The target is a helix-turn-helix transcriptional regulator from Gammaproteobacteria.

Target sequence: MLTPLRKLREQQKVTINELSQAVGIDVGNLSRIERGLQRASFERAQRIADFFSKKISVMEIIYPEHRQ

Starting minibinder sequence: SQRANDRRFRFAYEDLLRLFAAGPTPRNYKRARQIWRFLRAFVREKRSNLSPAALRIARRAKREYRAFARRKNALYGRGPDDAEDEEDDD

This is the structural model for those sequences.
């Protein structure tokens, strides 16, 4: 399952461990969020969006468009 | 696809409804404003690929959000994040 967050992280060549450390979100939670299996809280989504310099919006993280 | 767009719209709208039911506190209003601005932009972008039912709900959501904002202002006053100044009537 590919979410915009997962796609962006891979495009920026950031490992999930690097993102986890940068935003203070456990790897397990990040993995589920970027797979669309767990909805990010607004606070977590804000930290993630800020890490990517708002190249992805908070709303795209919380309400991701799922595409094949 | 229209189905995917409708589903995404509905998730956000249901969160908005929960905030409306929870009451127009400044915190709930700030969150509702974020969701409403997303819904407005989403409808504008995907109008041709949303069902007629979703579009009808979008028009209702606008009225509901404006009423919610008015109740917040009546109880707590207007703040620096006043959504009425940013709300698009188009």
């Amino acid at each position: 399952m590919l979410t915009p967050l997962r796609k962006l992280r891979e495009q920026q060549k950031v490992t999930i461990n690097e993102l986890s450390q940068a935003v203070g979100i456990d790897v397990g939670n990040l993995s589920r969020i970027e797979r669309g299996l767990q909805r990010a809280s607004f606070e977590r989504a804000q930290r993630i969006a800020d890490f990517f310099s708002k190249k992805i919006s908070v709303m795209e993280i919380i309400y991701p468009e799922h595409r094949q | 696809s229209q189905r995917a767009n409708d589903r995404r719209f509905r998730f956000a709208y249901e969160d908005l409804l929960r905030l409306f039911a929870a009451g127009p506190t400044p915190r709930n209003y700030k969150r509702a404003r974020q969701i409403w601005r997303f819904l407005r932009a989403f409808v504008r972008e995907k109008r041709s690929n949303l069902s007629p039912a979703a579009l009808r709900i979008a028009r209702r959501a606008k009225r509901e959000y404006r009423a919610f904002a008015r109740r917040k202002n009546a109880l707590y006053g207007r703040g620096p994040d006043d959504a009425e100044d940013e709300e698009d009537d188009d």

Every structure and every verdict on binding here comes from computation, not measurement.

The starting design serves as the current lead, and the first mutant makes the substitution I35L in its second helix, where I35 rests against the target's F42. The change is predicted to weaken binding and is not kept. The mutant cannot be placed reliably on the target, so its contacts are unknown. Leucine matches isoleucine in size and hydrophobicity, which suggests that the branching of the side chain matters here.

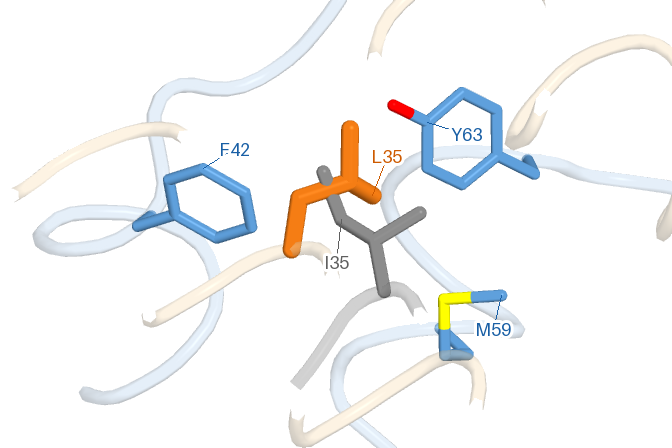
Binder substitution I35L beside target F42, M59 and Y63, with the old side chain in gray, the new one in orange and target residues in blue. In every panel, a dashed line is a polar contact in that particular model; the text follows the consensus of the predictions, so the two can differ.

D15G removes a side chain from the binder's first helix. The aspartate forms a salt bridge with target R39, and both touches and hydrogen-bonds to target Y63. This mutant scores below the current lead, and its position on the target is uncertain. Glycine can make none of those side-chain interactions and also tends to destabilize helices, so either effect could be responsible.

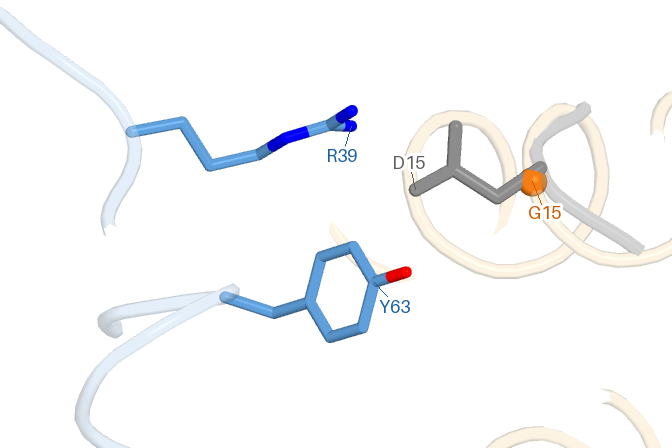
D15G overlaid on the earlier design's pose, with target R39 and Y63.

In the second helix, Q34M replaces a glutamine that lies against target F42. Predicted binding is essentially unchanged, and the current lead keeps Q34. The methionine still meets target F42 and also reaches V58 and M59. A nonpolar side chain suits that patch, but the extra contacts bring no clear gain.

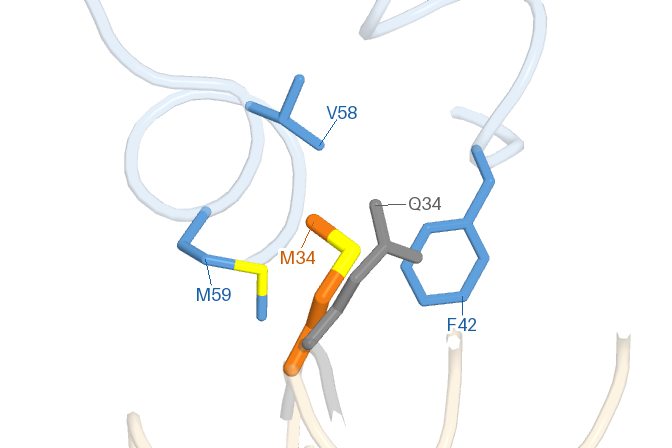
Q34M with target F42, V58 and M59.

D15L returns to the aspartate that pairs with target R39 and Y63, this time supplying a hydrophobic side chain of similar size. The mutant underperforms in silico and yields no trustworthy model of the complex. Leucine is comfortable in helices, so backbone flexibility is unlikely to explain both results at this position. The simpler inference is that glycine and leucine both lack the carboxylate needed for the salt bridge and hydrogen bond.

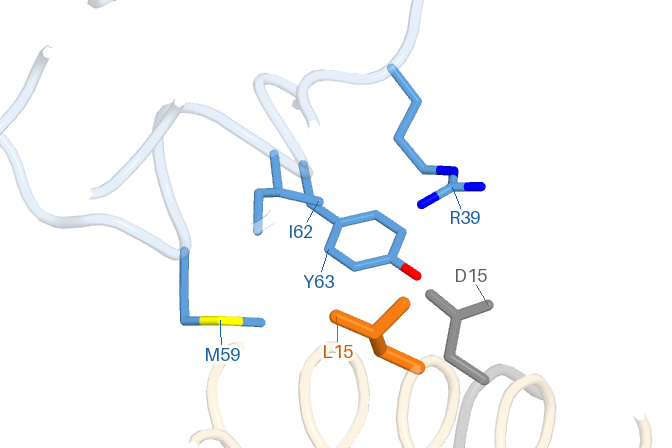
D15L with target R39, M59, I62 and Y63.

With I35E, a negative charge takes the place of the isoleucine touching target F42. The mutant is predicted to bind worse, and how it would sit on the target is unresolved. A carboxylate is costly to withdraw from water and is probably a poor neighbor for that nonpolar ring.

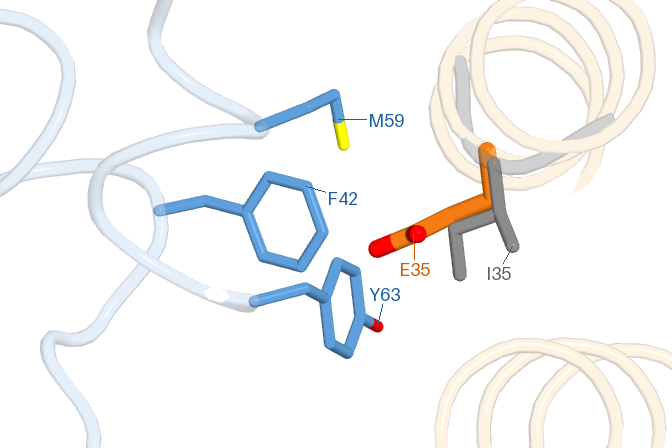
I35E overlaid on the earlier design's pose, with target F42, M59 and Y63.

I35Y exchanges the same isoleucine, next to target F42, for a large aromatic residue. It too scores below the current lead, again without a dependable bound structure. An isomer, a charged residue and a ring have all fallen short, suggesting that the starting design needs the compact, nonpolar shape of isoleucine here, whether for the interface or for its own fold.

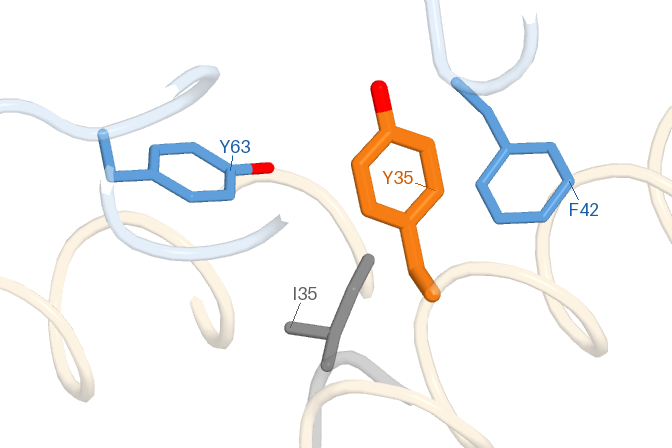
I35Y with target F42 and Y63.

One helical turn earlier, R31Y alters another binder residue that leans on target F42. The mutant scores about level with the starting design, which remains the current lead. Tyrosine touches the same target ring, so this contact apparently does not depend on arginine's charge.

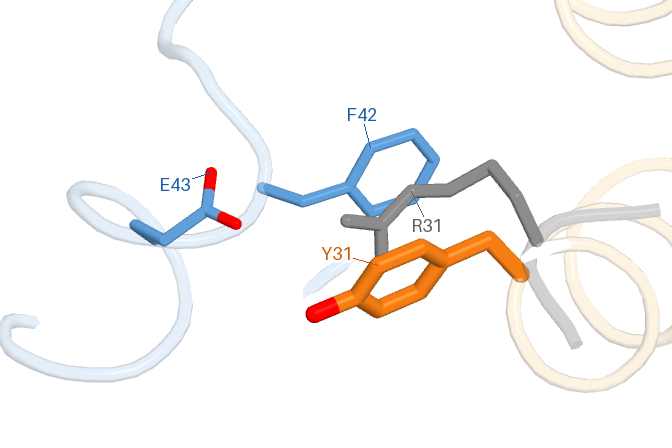
R31Y with target F42 and E43.

F9V shrinks a residue in the binder's first helix that has no consistent contact with the target. The substitution is predicted to strengthen binding greatly, and the mutant becomes the current lead. V9 itself only grazes target M59, but the binder settles into a different position. Binder R7 now lies against target E65 and forms a salt bridge with it, binder R8 reaches target M59, and binder F38 leaves target Y63. The benefit seems indirect: removing the bulky ring may let the first helix seat itself more favorably.

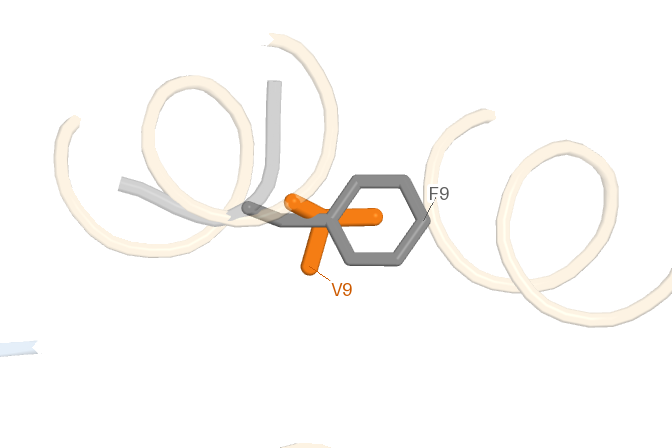
F9V with the old binder overlaid on the new pose and no target residue near enough to be drawn.

With V9 carried forward, F11H puts a smaller, more polar ring in place of a first-helix phenylalanine that contacts target Y63 and E65. The mutant is predicted to bind far worse and is set aside. H11 keeps the contact with target Y63, but neither it nor binder R8 rests against target E65, which binder A4 now touches. A looser fit around that glutamate may account for the drop in this background.

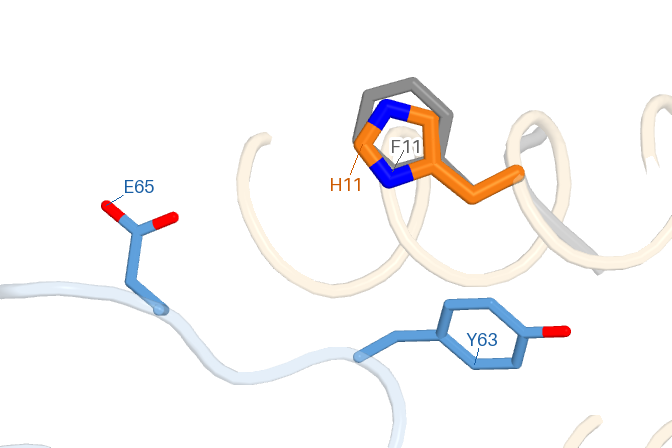
F11H with target Y63 and E65.

R8I changes a first-helix arginine that lies across target M59, E60, Y63 and E65 and hydrogen-bonds to the target backbone at Y63 and P64. In silico, the mutant underperforms the current lead. I8 only brushes target Y63, P64 and E65, and the binder moves. Its R7 and F11 lose their hold on target E65, while its F11, Q34 and F38 pick up target R39, M59 and Y63, respectively. These new contacts apparently cannot make up for arginine's reach and hydrogen bonds.

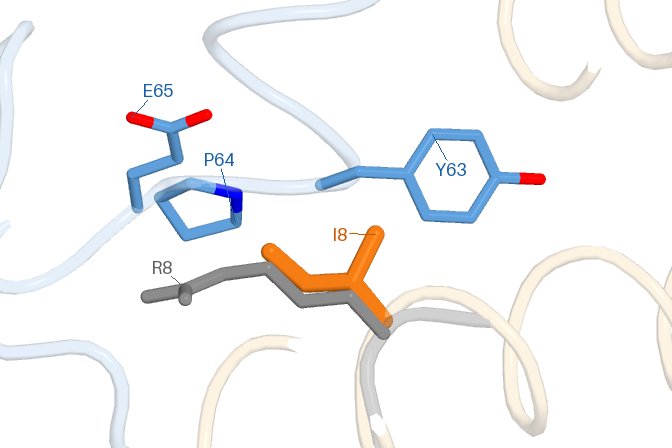
R8I with target Y63, P64 and E65, the old binder overlaid on the new pose.

A12M lengthens a small first-helix residue nestled against target M59 and Y63. This is predicted to weaken binding. M12 touches only target Y63, and the binder shifts, losing the salt bridge from its R7 to target E65 and the contact between its R8 and target M59. Binder R8 gains target P64, and binder F38 regains target Y63. Methionine probably needs more room than the site offers and pushes the helix out of place.

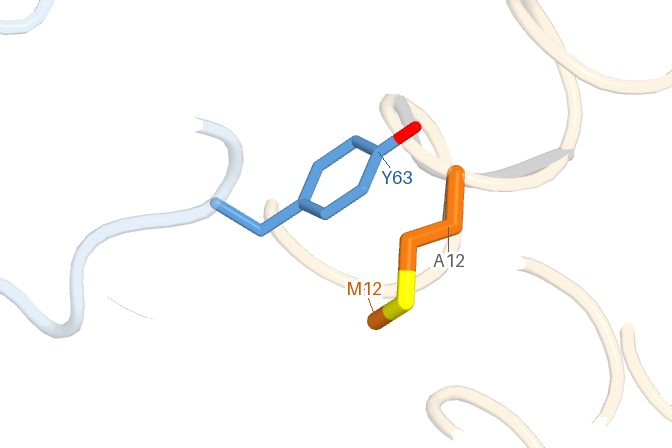
A12M with target Y63, the old binder overlaid on the new pose.

A12G goes the other way, deleting the methyl group that meets target M59 and Y63. The mutant scores far below the current lead, and no reliable bound arrangement emerges. Glycine likely sacrifices both a snug nonpolar contact and some helix stability. Taken with A12M, this points to a site sized for alanine.

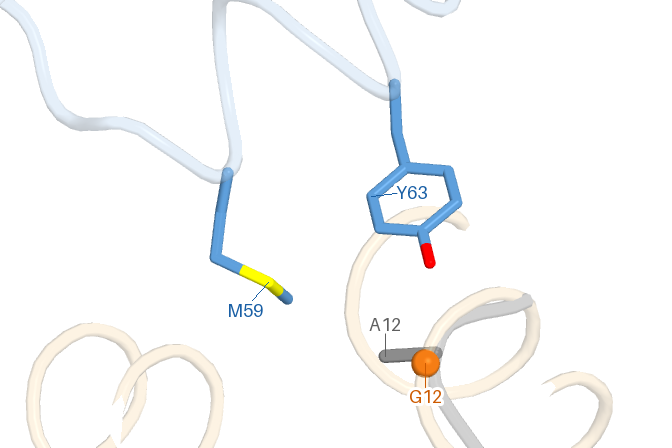
A12G overlaid on the earlier design's pose, with target M59 and Y63.

Back in the second helix, Q34A shortens the glutamine beside target F42. This mutant is predicted to bind much worse, with a placement too uncertain for contacts to be read. Methionine is tolerated here in the starting design, so the position may need a side chain long enough to reach the target ring more than it needs an amide.

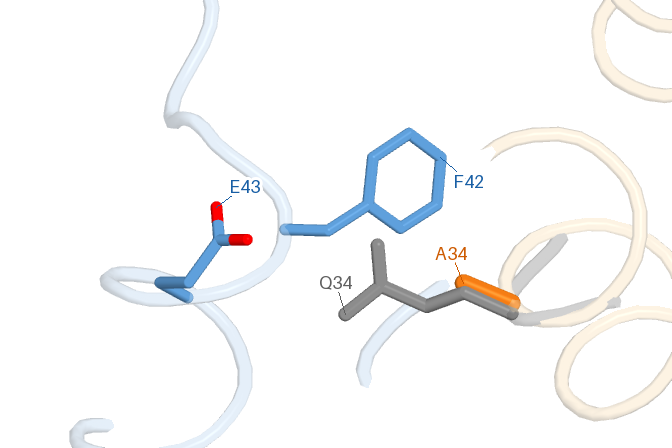
Q34A overlaid on the earlier design's pose, with target F42 and E43.

F38A trims a second-helix phenylalanine that, in the current lead, contacts target F42, Q46, V58 and M59. The mutant outperforms that design in silico and takes over as the current lead, carrying both F9V and F38A. A38 still touches target V58 and M59. Nearby, binder Q34 gains a hydrogen bond to target E43, while binder I35 loses contact with target F42. The large ring may crowd this patch, with alanine leaving room for a better fit.

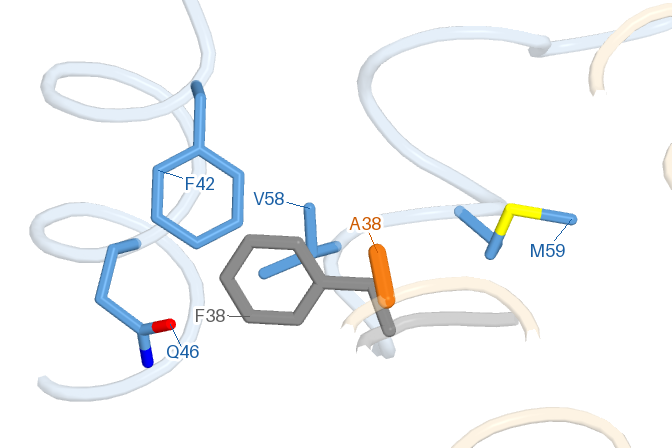
F38A with target F42, Q46, V58 and M59.

R78V alters a binder loop residue that makes no lasting contact with the target. Predicted binding stays about the same, and the substitution is not adopted. Valine does not engage the target either, which probably explains the indifference.

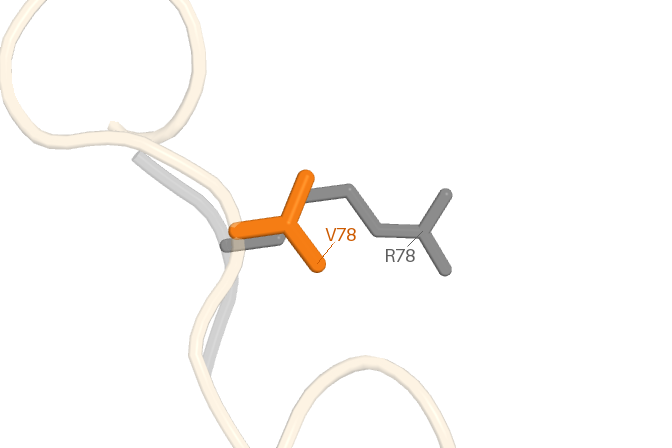
R78V, with no target residue near enough to be drawn.

F11W enlarges the first-helix ring that sits against target Y63 and E65. The mutant scores below the current lead. Tryptophan keeps target Y63 and extends to P64, H66 and R67, but gives up E65. Binder R7 and R8 also stop packing against that glutamate, although binder A4 reaches it, and R8 loses its hydrogen bond to the target backbone at P64. The bigger ring seems to win its contacts at the expense of its neighbors' more useful ones.

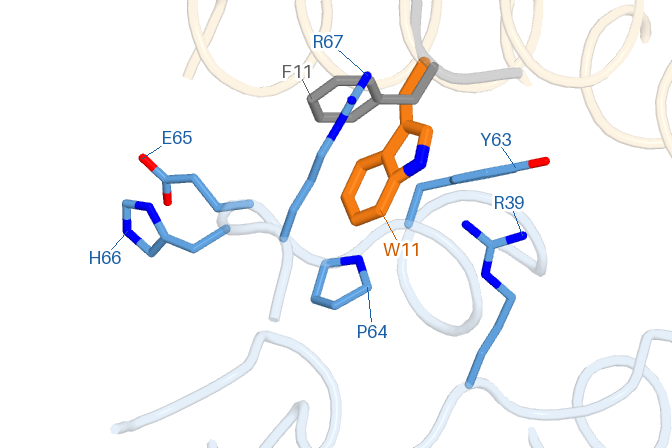
F11W with target R39, Y63, P64, E65, H66 and R67.

F11H is now made in the background containing A38, where binder F11 still contacts target Y63 and E65. Here it is predicted to strengthen binding, and the mutant becomes the current lead. H11 rests on target Y63 and hydrogen-bonds to target E65, while binder R7 gains a contact with target Q68. That hydrogen bond is absent from the earlier F11H mutant, which differs only in having F38. Trimming position 38 plausibly lets the histidine line up with the glutamate, so that its polarity pays off.

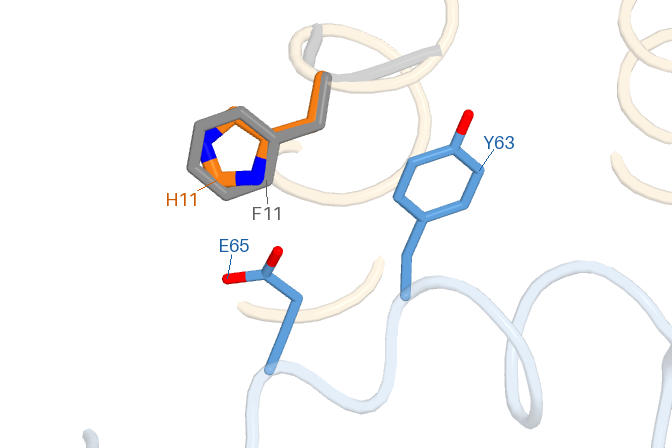
F11H in the A38 background, with target Y63 and E65.

The best design overall combines F9V, F38A and F11H. Its interface is modelled with confidence, and it is predicted to bind far better than the starting design.

Final sequence: SQRANDRRVRHAYEDLLRLFAAGPTPRNYKRARQIWRALRAFVREKRSNLSPAALRIARRAKREYRAFARRKNALYGRGPDDAEDEEDDD

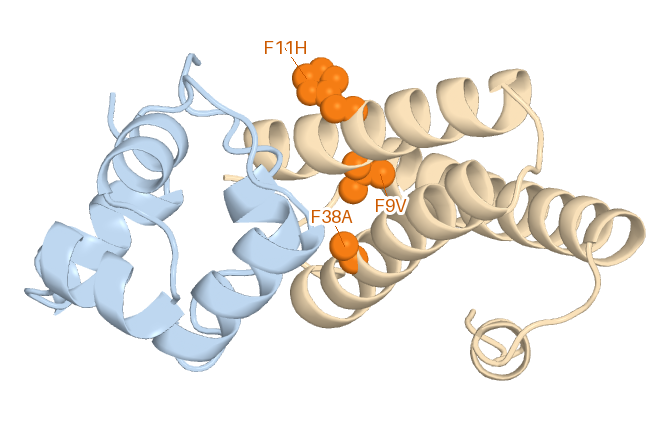
The whole final complex, with the target in pale blue, the binder in pale orange and the side chains that differ from the start as orange spheres.

The predictions favor a binder whose two helices cover the target's nonpolar F42, V58, M59 and Y63 and offer polar partners to the charged residues around them. On the binder's first helix, that means arginine at 7 for a salt bridge to target E65, arginine at 8 for hydrogen bonds to the target backbone at Y63 and P64, alanine at 12 against target M59 and Y63, and aspartate at 15 for target R39 and Y63. Valine is strongly preferred to phenylalanine at 9, apparently through its effect on the pose. Position 11 suits a modest ring against target Y63, with histidine favored alongside binder A38 and phenylalanine alongside binder F38.

On the second helix, the predictions favor a long side chain at 34, where glutamine meets target F42 and E43, and a small one at 38 against target F42, V58 and M59. In the final model, binder L39 and the binder's own F42 also cover target M59, and binder K46 forms a salt bridge with target E60, though no mutant tests these three. Isoleucine is the safest choice at 35, on evidence from the starting design alone, while positions 31 and 78 each tolerate the one change tried. The changes to avoid are those that remove the polar groups at 8 or 15, enlarge or delete the side chain at 12, cut 34 back to alanine, or put tryptophan at 11.